# Designing a nanobody against an Apea-like HEPN domain

The target is an Apea-like HEPN domain-containing protein from Pseudomonadota, possibly just one domain of it.

Target sequence: MTINTQAFSASEWIARNTRGGVHITAETQTAVSNFTTMWNFFESALCENRASVAAFEKLMSRCQPDAFPKDIAHTLVECITFWRFRYRTPHGFGDRFSNLHFRKSDRRDLVESVLSSDTAPAADELLALMIIVYRIRNNLFHGLKSFEKLNEQTKNLDNASRCMAAILTVVPSAIVHPERQLQLANA

Starting nanobody: QVQLQESGGGLVQAGGSLRLSCAASGRISDRYPMGWFRQAPGKEREFVAAVGSSLFFTYNADSVKGRFTISRDNAKNTVSLQMNSLKPEDTAVYYCAAFLDPYASADKYHYWGQGTQVTVSS

Residues are numbered sequentially along each chain, without an antibody numbering scheme. All structures and changes in binding are computed, and no measurement confirms them.

The starting nanobody uses all three CDR loops. In CDR1, D30 rests on target H74 and R31 forms a salt bridge with target E125. CDR2 lies against target E78 and F82, while CDR3 reaches target R88, T89, P90 and D118. Binder P33, F47, A50, Y59, F99 and P102 surround target F85. Each mutant is built on and compared with the baseline, the best design so far.

## CDR2 and CDR3 at the target's helices and loops

Problem: Is predicted binding tighter or looser after L55S and L100R?

Solution: Tighter, and this becomes the baseline. Neither residue at binder position 55 holds a steady contact. R100 packs on target D118 as leucine does and adds a hydrogen bond to its backbone, though it nears the positive target R84. Either mutation could account for the gain.

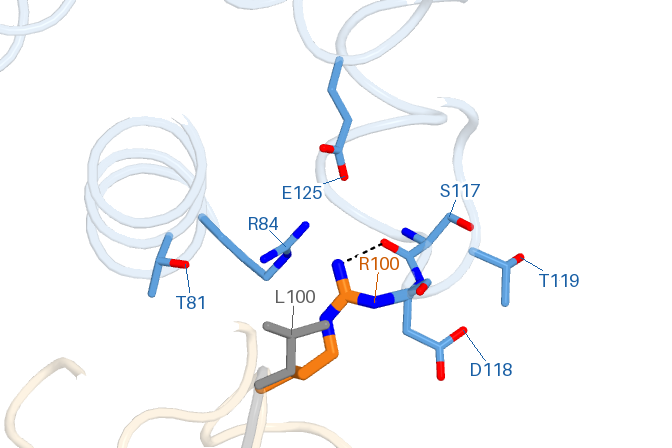
L100R near target R84, D118 and E125, with the old side chain gray, the new one orange and target residues blue. Only one of the repeated predictions is pictured each time, with dashes for its possible hydrogen bonds; the discussion ignores those that don't recur across predictions.

Problem: True or false: F57N with D101N is predicted to favor binding.

Solution: True, and both are kept. N57 still packs on target F82 and adds hydrogen bonds to target N159 and, through its backbone, E78. N101 gives up a salt bridge with target R88. The new bonds may outweigh that loss, but the two effects cannot be separated.

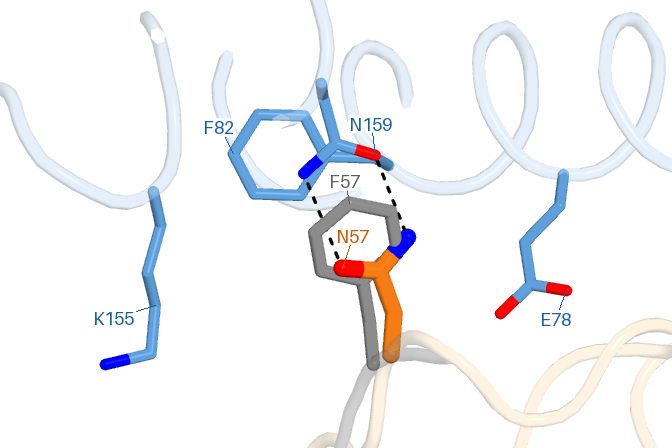
F57N near target E78, F82 and N159.

Problem: How do G52L and Y103F alter the modelled interaction?

Solution: They diminish it, so the baseline stays. L52 packs on target E78, which glycine only grazes, and F103 keeps tyrosine's contacts. However, binder F56 loses target E78 and R162, and N57 loses target F82, suggesting an unsettled CDR2.

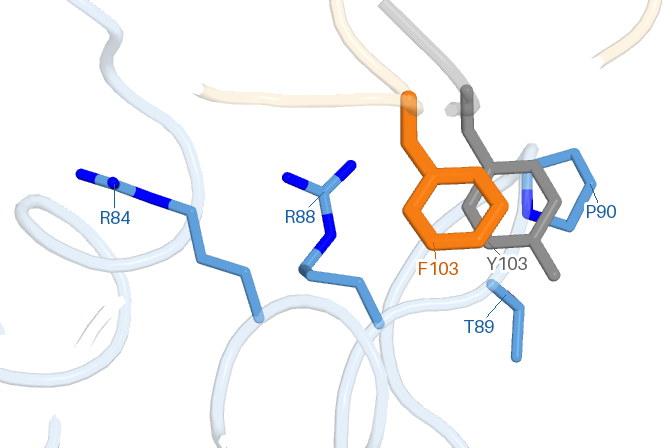
Y103F near target R88, T89 and P90.

Problem: Where does the S54D, S55G mutant land against the baseline?

Solution: Far below it in predicted binding. D54 gains a salt bridge with target R162 but brings negative charge close to target E78. G55 loses serine's backbone hydrogen bond to that glutamate. Repulsion and a floppier loop may both contribute.

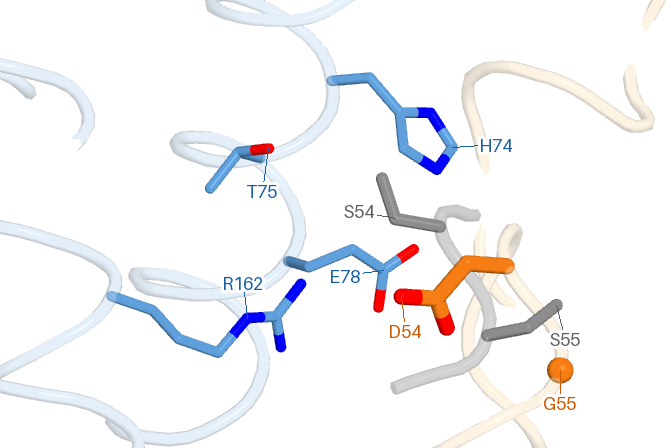
S54D and S55G near target E78 and R162.

Problem: Tighter or looser binding after D30Q, F99Y and R100T?

Solution: Looser in the prediction, so none is kept. Q30 loses aspartate's hydrogen bond to target H74, while Y99 still packs on target F85. T100 hydrogen-bonds to target D118 but lacks the salt bridge arginine makes here with target E125. No single cause is isolated.

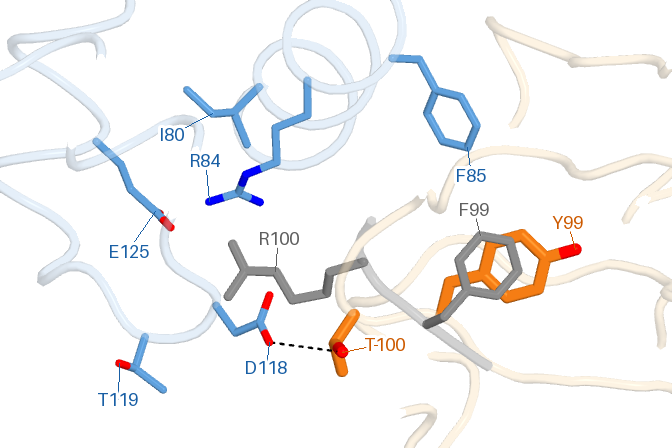
R100T and F99Y near target F85, D118 and E125.

Problem: True or false: Y103V with A106Y is expected to favor binding.

Solution: False; it is expected to disfavor binding and is dropped. Tyrosine at binder position 103 spans target R88, T89 and P90, whereas valine reaches only R88. Y106 finds no steady partner, so the smaller covered surface plausibly goes uncompensated.

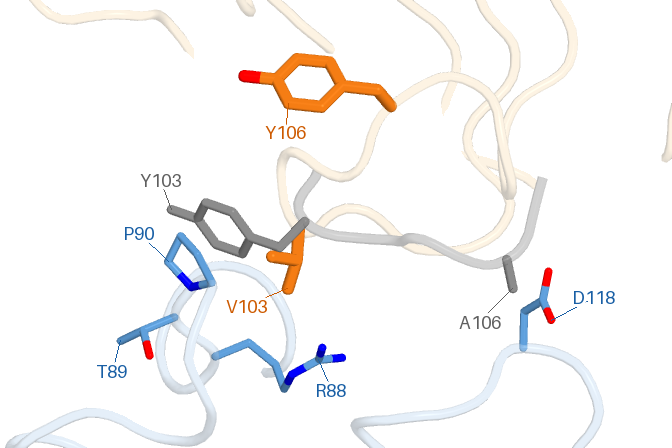
Y103V and A106Y near target R88, T89, P90 and D118.

## The face around target T81 and F85

Problem: What do P33L, G52L and A104V do to the computed interaction?

Solution: They enhance it and form the new baseline. L33 adds target F85 to proline's contact with target T81. L52 covers target H74, V77 and E78, and V104 packs on target S116. Larger nonpolar side chains may fill gaps here. G52L also appears in an earlier, unsuccessful mutant, so its companions seem to matter.

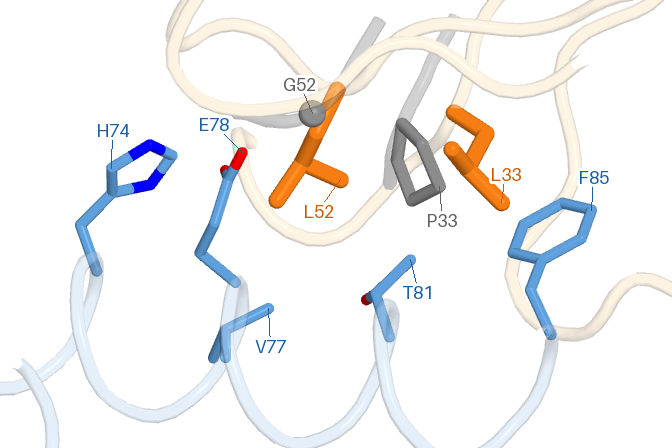
G52L and P33L near target H74, V77, E78, T81 and F85.

Problem: Where does the Y59H, V104A mutant fall in predicted binding?

Solution: Below the baseline. H59 keeps target T81 and F85 but loses tyrosine's packing and hydrogen bond at target F82. A104 only brushes target S116. Both side chains shrink, probably loosening the fit.

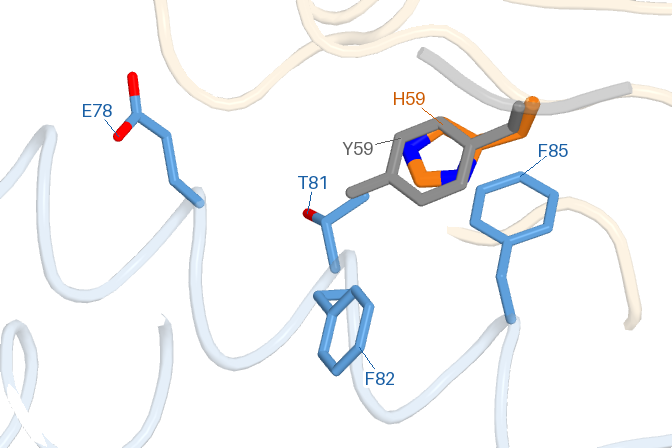
Y59H near target T81, F82 and F85.

## CDR3 between target R84 and D118

Problem: Is modelled binding tighter or looser after R100L?

Solution: Tighter, and it is carried forward. Restoring leucine trades a hydrogen bond to the backbone of target D118 for packing on that residue. The contacts alone do not explain the gain, though leucine may be cheaper to bury than a charged group.

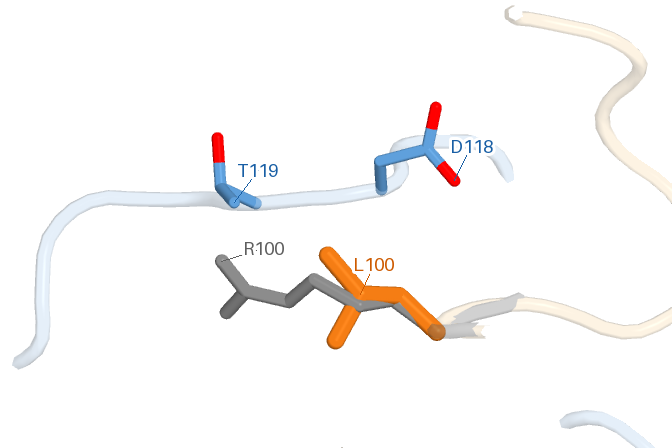
R100L near target D118 and T119.

Problem: True or false: S53W, Y103F and D107S together are predicted to favor binding.

Solution: True, making a new baseline. W53 loses serine's hydrogen bond to target H74 and has no steady contact. F103 shifts from target P90 toward R84 and F85. S107 gains a hydrogen bond to target D118. Removing negative charge near that aspartate may help, but no mutation is isolated.

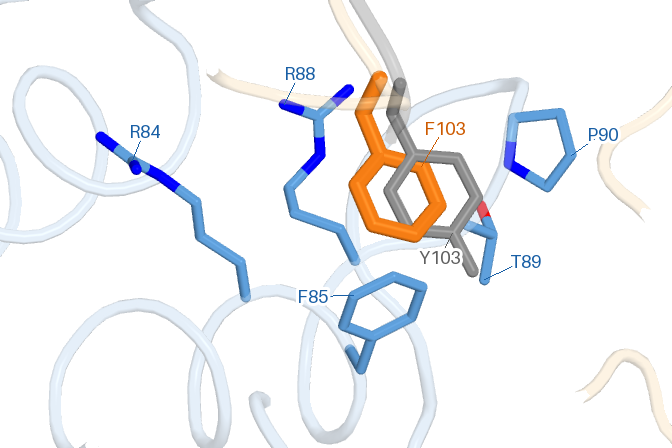
Y103F near target R84, F85, R88 and T89.

Problem: How do S55Y, Y59F and F103I change the predicted interaction?

Solution: They weaken it and are discarded. Y55 scarcely meets target E78, where serine packs, while F59 keeps target T81 and F85 and adds F82. I103 leaves target R84 and F85, and binder N101 loses hydrogen bonds to the backbone of target L115 and S117. A flat ring at 103 may seat CDR3 better.

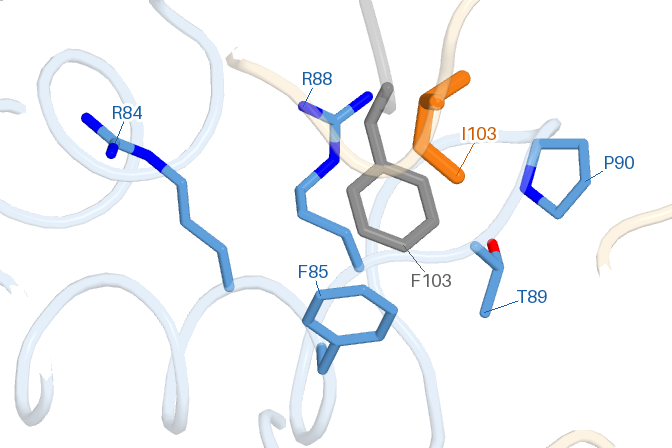
F103I near target R84, F85, R88 and P90.

Problem: Where does the L100N, N101T, Y109H mutant stand?

Solution: Far below the baseline in computed binding. N100 and H109 still contact target D118. T101, however, loses asparagine's packing on target R84 and its hydrogen bonds with target L115, S117 and D118. Threonine may be too short for this network, though the other mutations could contribute.

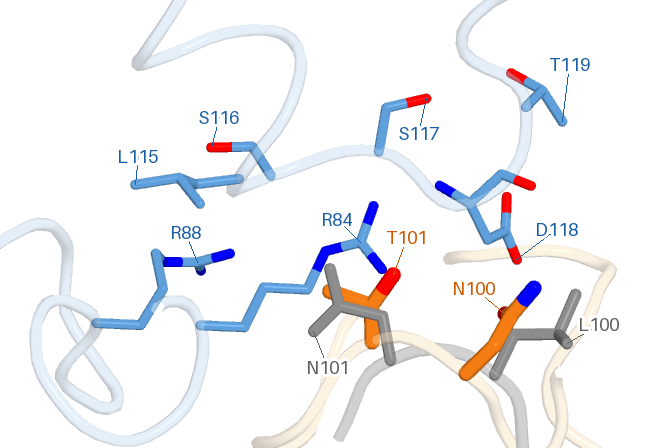
N101T and L100N near target R84, L115, S117 and D118.

## Aromatic contacts and CDR1

Problem: Tighter or looser binding after Y59T?

Solution: Much looser by prediction, so tyrosine stays. Its ring packs on target T81 and F85, while threonine reaches only F85. As the sole change, this points to a need for a broad side chain at binder position 59.

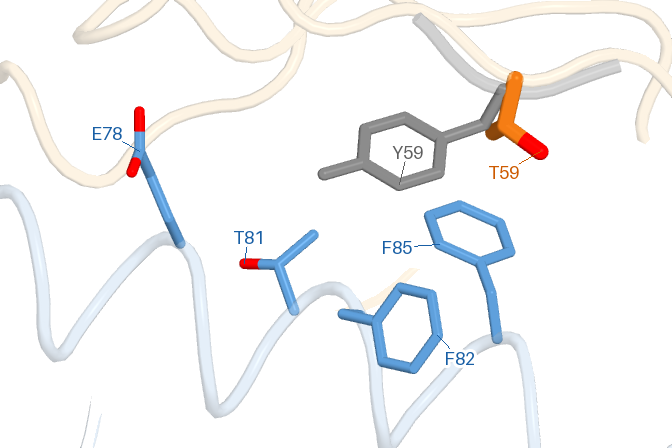
Y59T near target T81, F82 and F85.

Problem: True or false: F103Y would favor binding in the model.

Solution: False; predicted binding is about the same, and the baseline stands. Both rings pack on target F85, R88 and T89, with tyrosine exchanging R84 for P90. The hydroxyl appears to matter little.

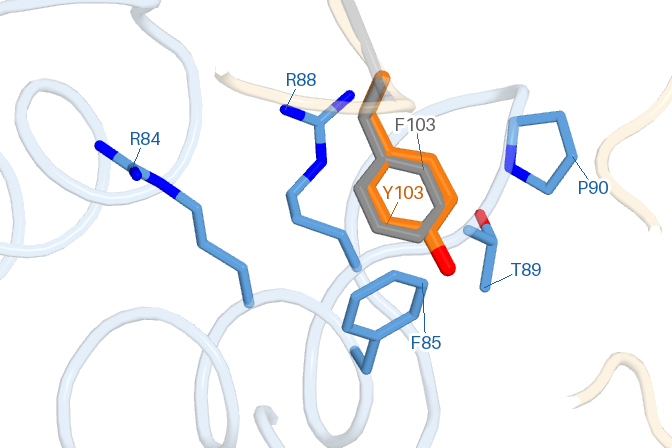
F103Y near target R84, F85, R88, T89 and P90.

Problem: How do L52F, Y59N and N101Y affect the computed interaction?

Solution: They greatly diminish it and are not kept. No reliable binding arrangement emerges, so the new contacts are unknown. The mutations replace leucine against target V77 and E78, the ring on target T81 and F85, and the asparagine bonded to the target's loop. Any could be responsible.

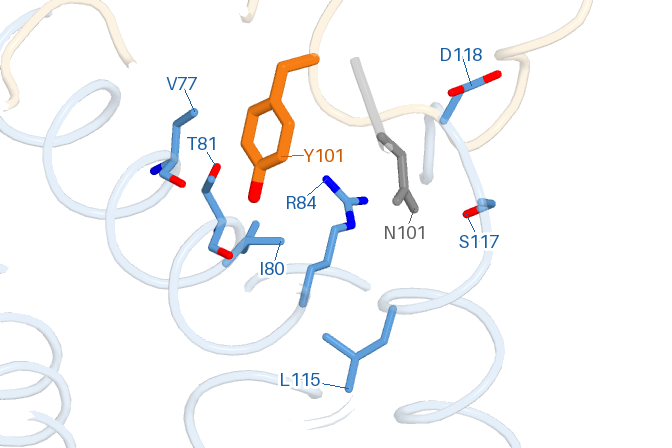
N101Y laid onto the earlier design's pose, near target R84, L115, S117 and D118.

Problem: Where does the R31L mutant land in predicted binding?

Solution: Far below the baseline. Arginine packs on target V77 and forms a salt bridge with target E125. Leucine holds no steady contact, and the nanobody docks differently, suggesting that the charge pair helps orient it.

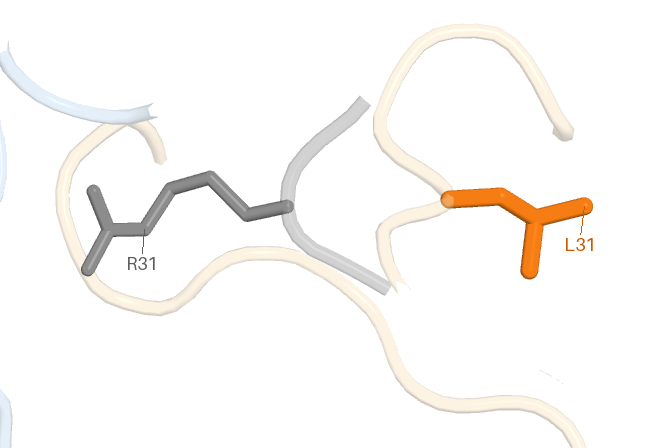
R31L with the old binder laid onto the new pose, where no target residue is close enough to draw.

Problem: Is expected binding tighter or looser after Y59L and S107T?

Solution: Much looser, so the baseline holds. L59 keeps target F85 but loses T81, echoing threonine and suggesting that greasiness cannot replace a ring. T107 also loses serine's hydrogen bond to target D118, so the cost may be shared.

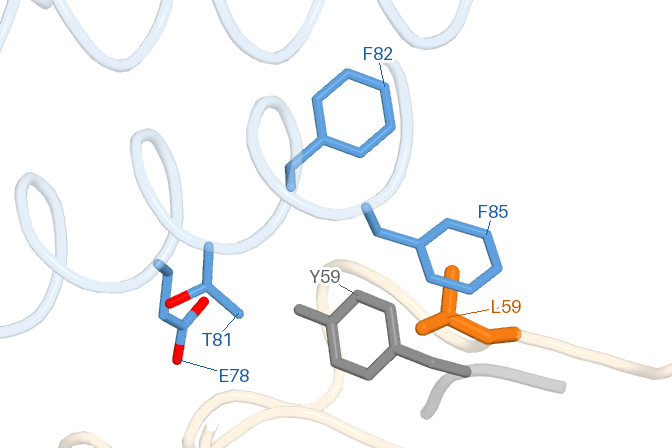
Y59L near target T81, F82 and F85.

## What the target wants

The best design is the baseline established by S53W, Y103F and D107S. It has a confidently modelled interface and is predicted to bind far better than the start.

Final nanobody: QVQLQESGGGLVQAGGSLRLSCAASGRISDRYLMGWFRQAPGKEREFVAAVLWSSFNTYNADSVKGRFTISRDNAKNTVSLQMNSLKPEDTAVYYCAAFLNPFVSASKYHYWGQGTQVTVSS

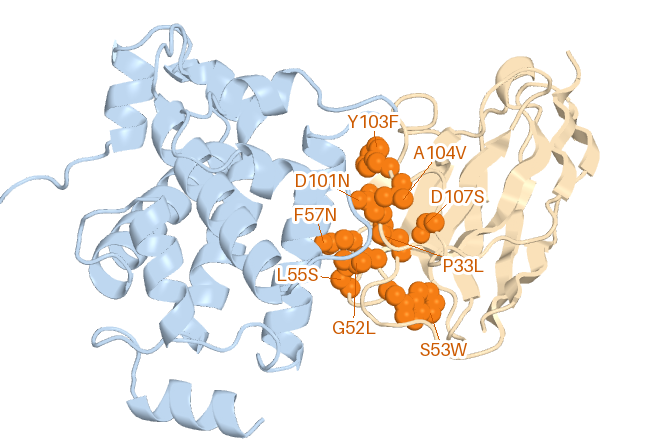
The final complex, with the target pale blue, the binder pale orange and side chains that differ from the start as orange spheres.

The predictions favor nonpolar cover for target F85, supplied by binder L33, F47, Y59, P102 and F103, with L52 against target V77 and E78. Single mutations support tyrosine over threonine at binder position 59, arginine over leucine at 31 opposite target E125, and leucine over arginine at 100. Either phenylalanine or tyrosine serves at 103.

Along the target's stretch from L115 to D118, the predictions favor neutral hydrogen-bonding residues, binder N101 and S107, although that evidence comes from combined mutations. They argue against shrinking Y59 or removing the charge at binder position 31 and, less certainly, against losing the ring at 103, replacing N101, or placing an acid beside target E78.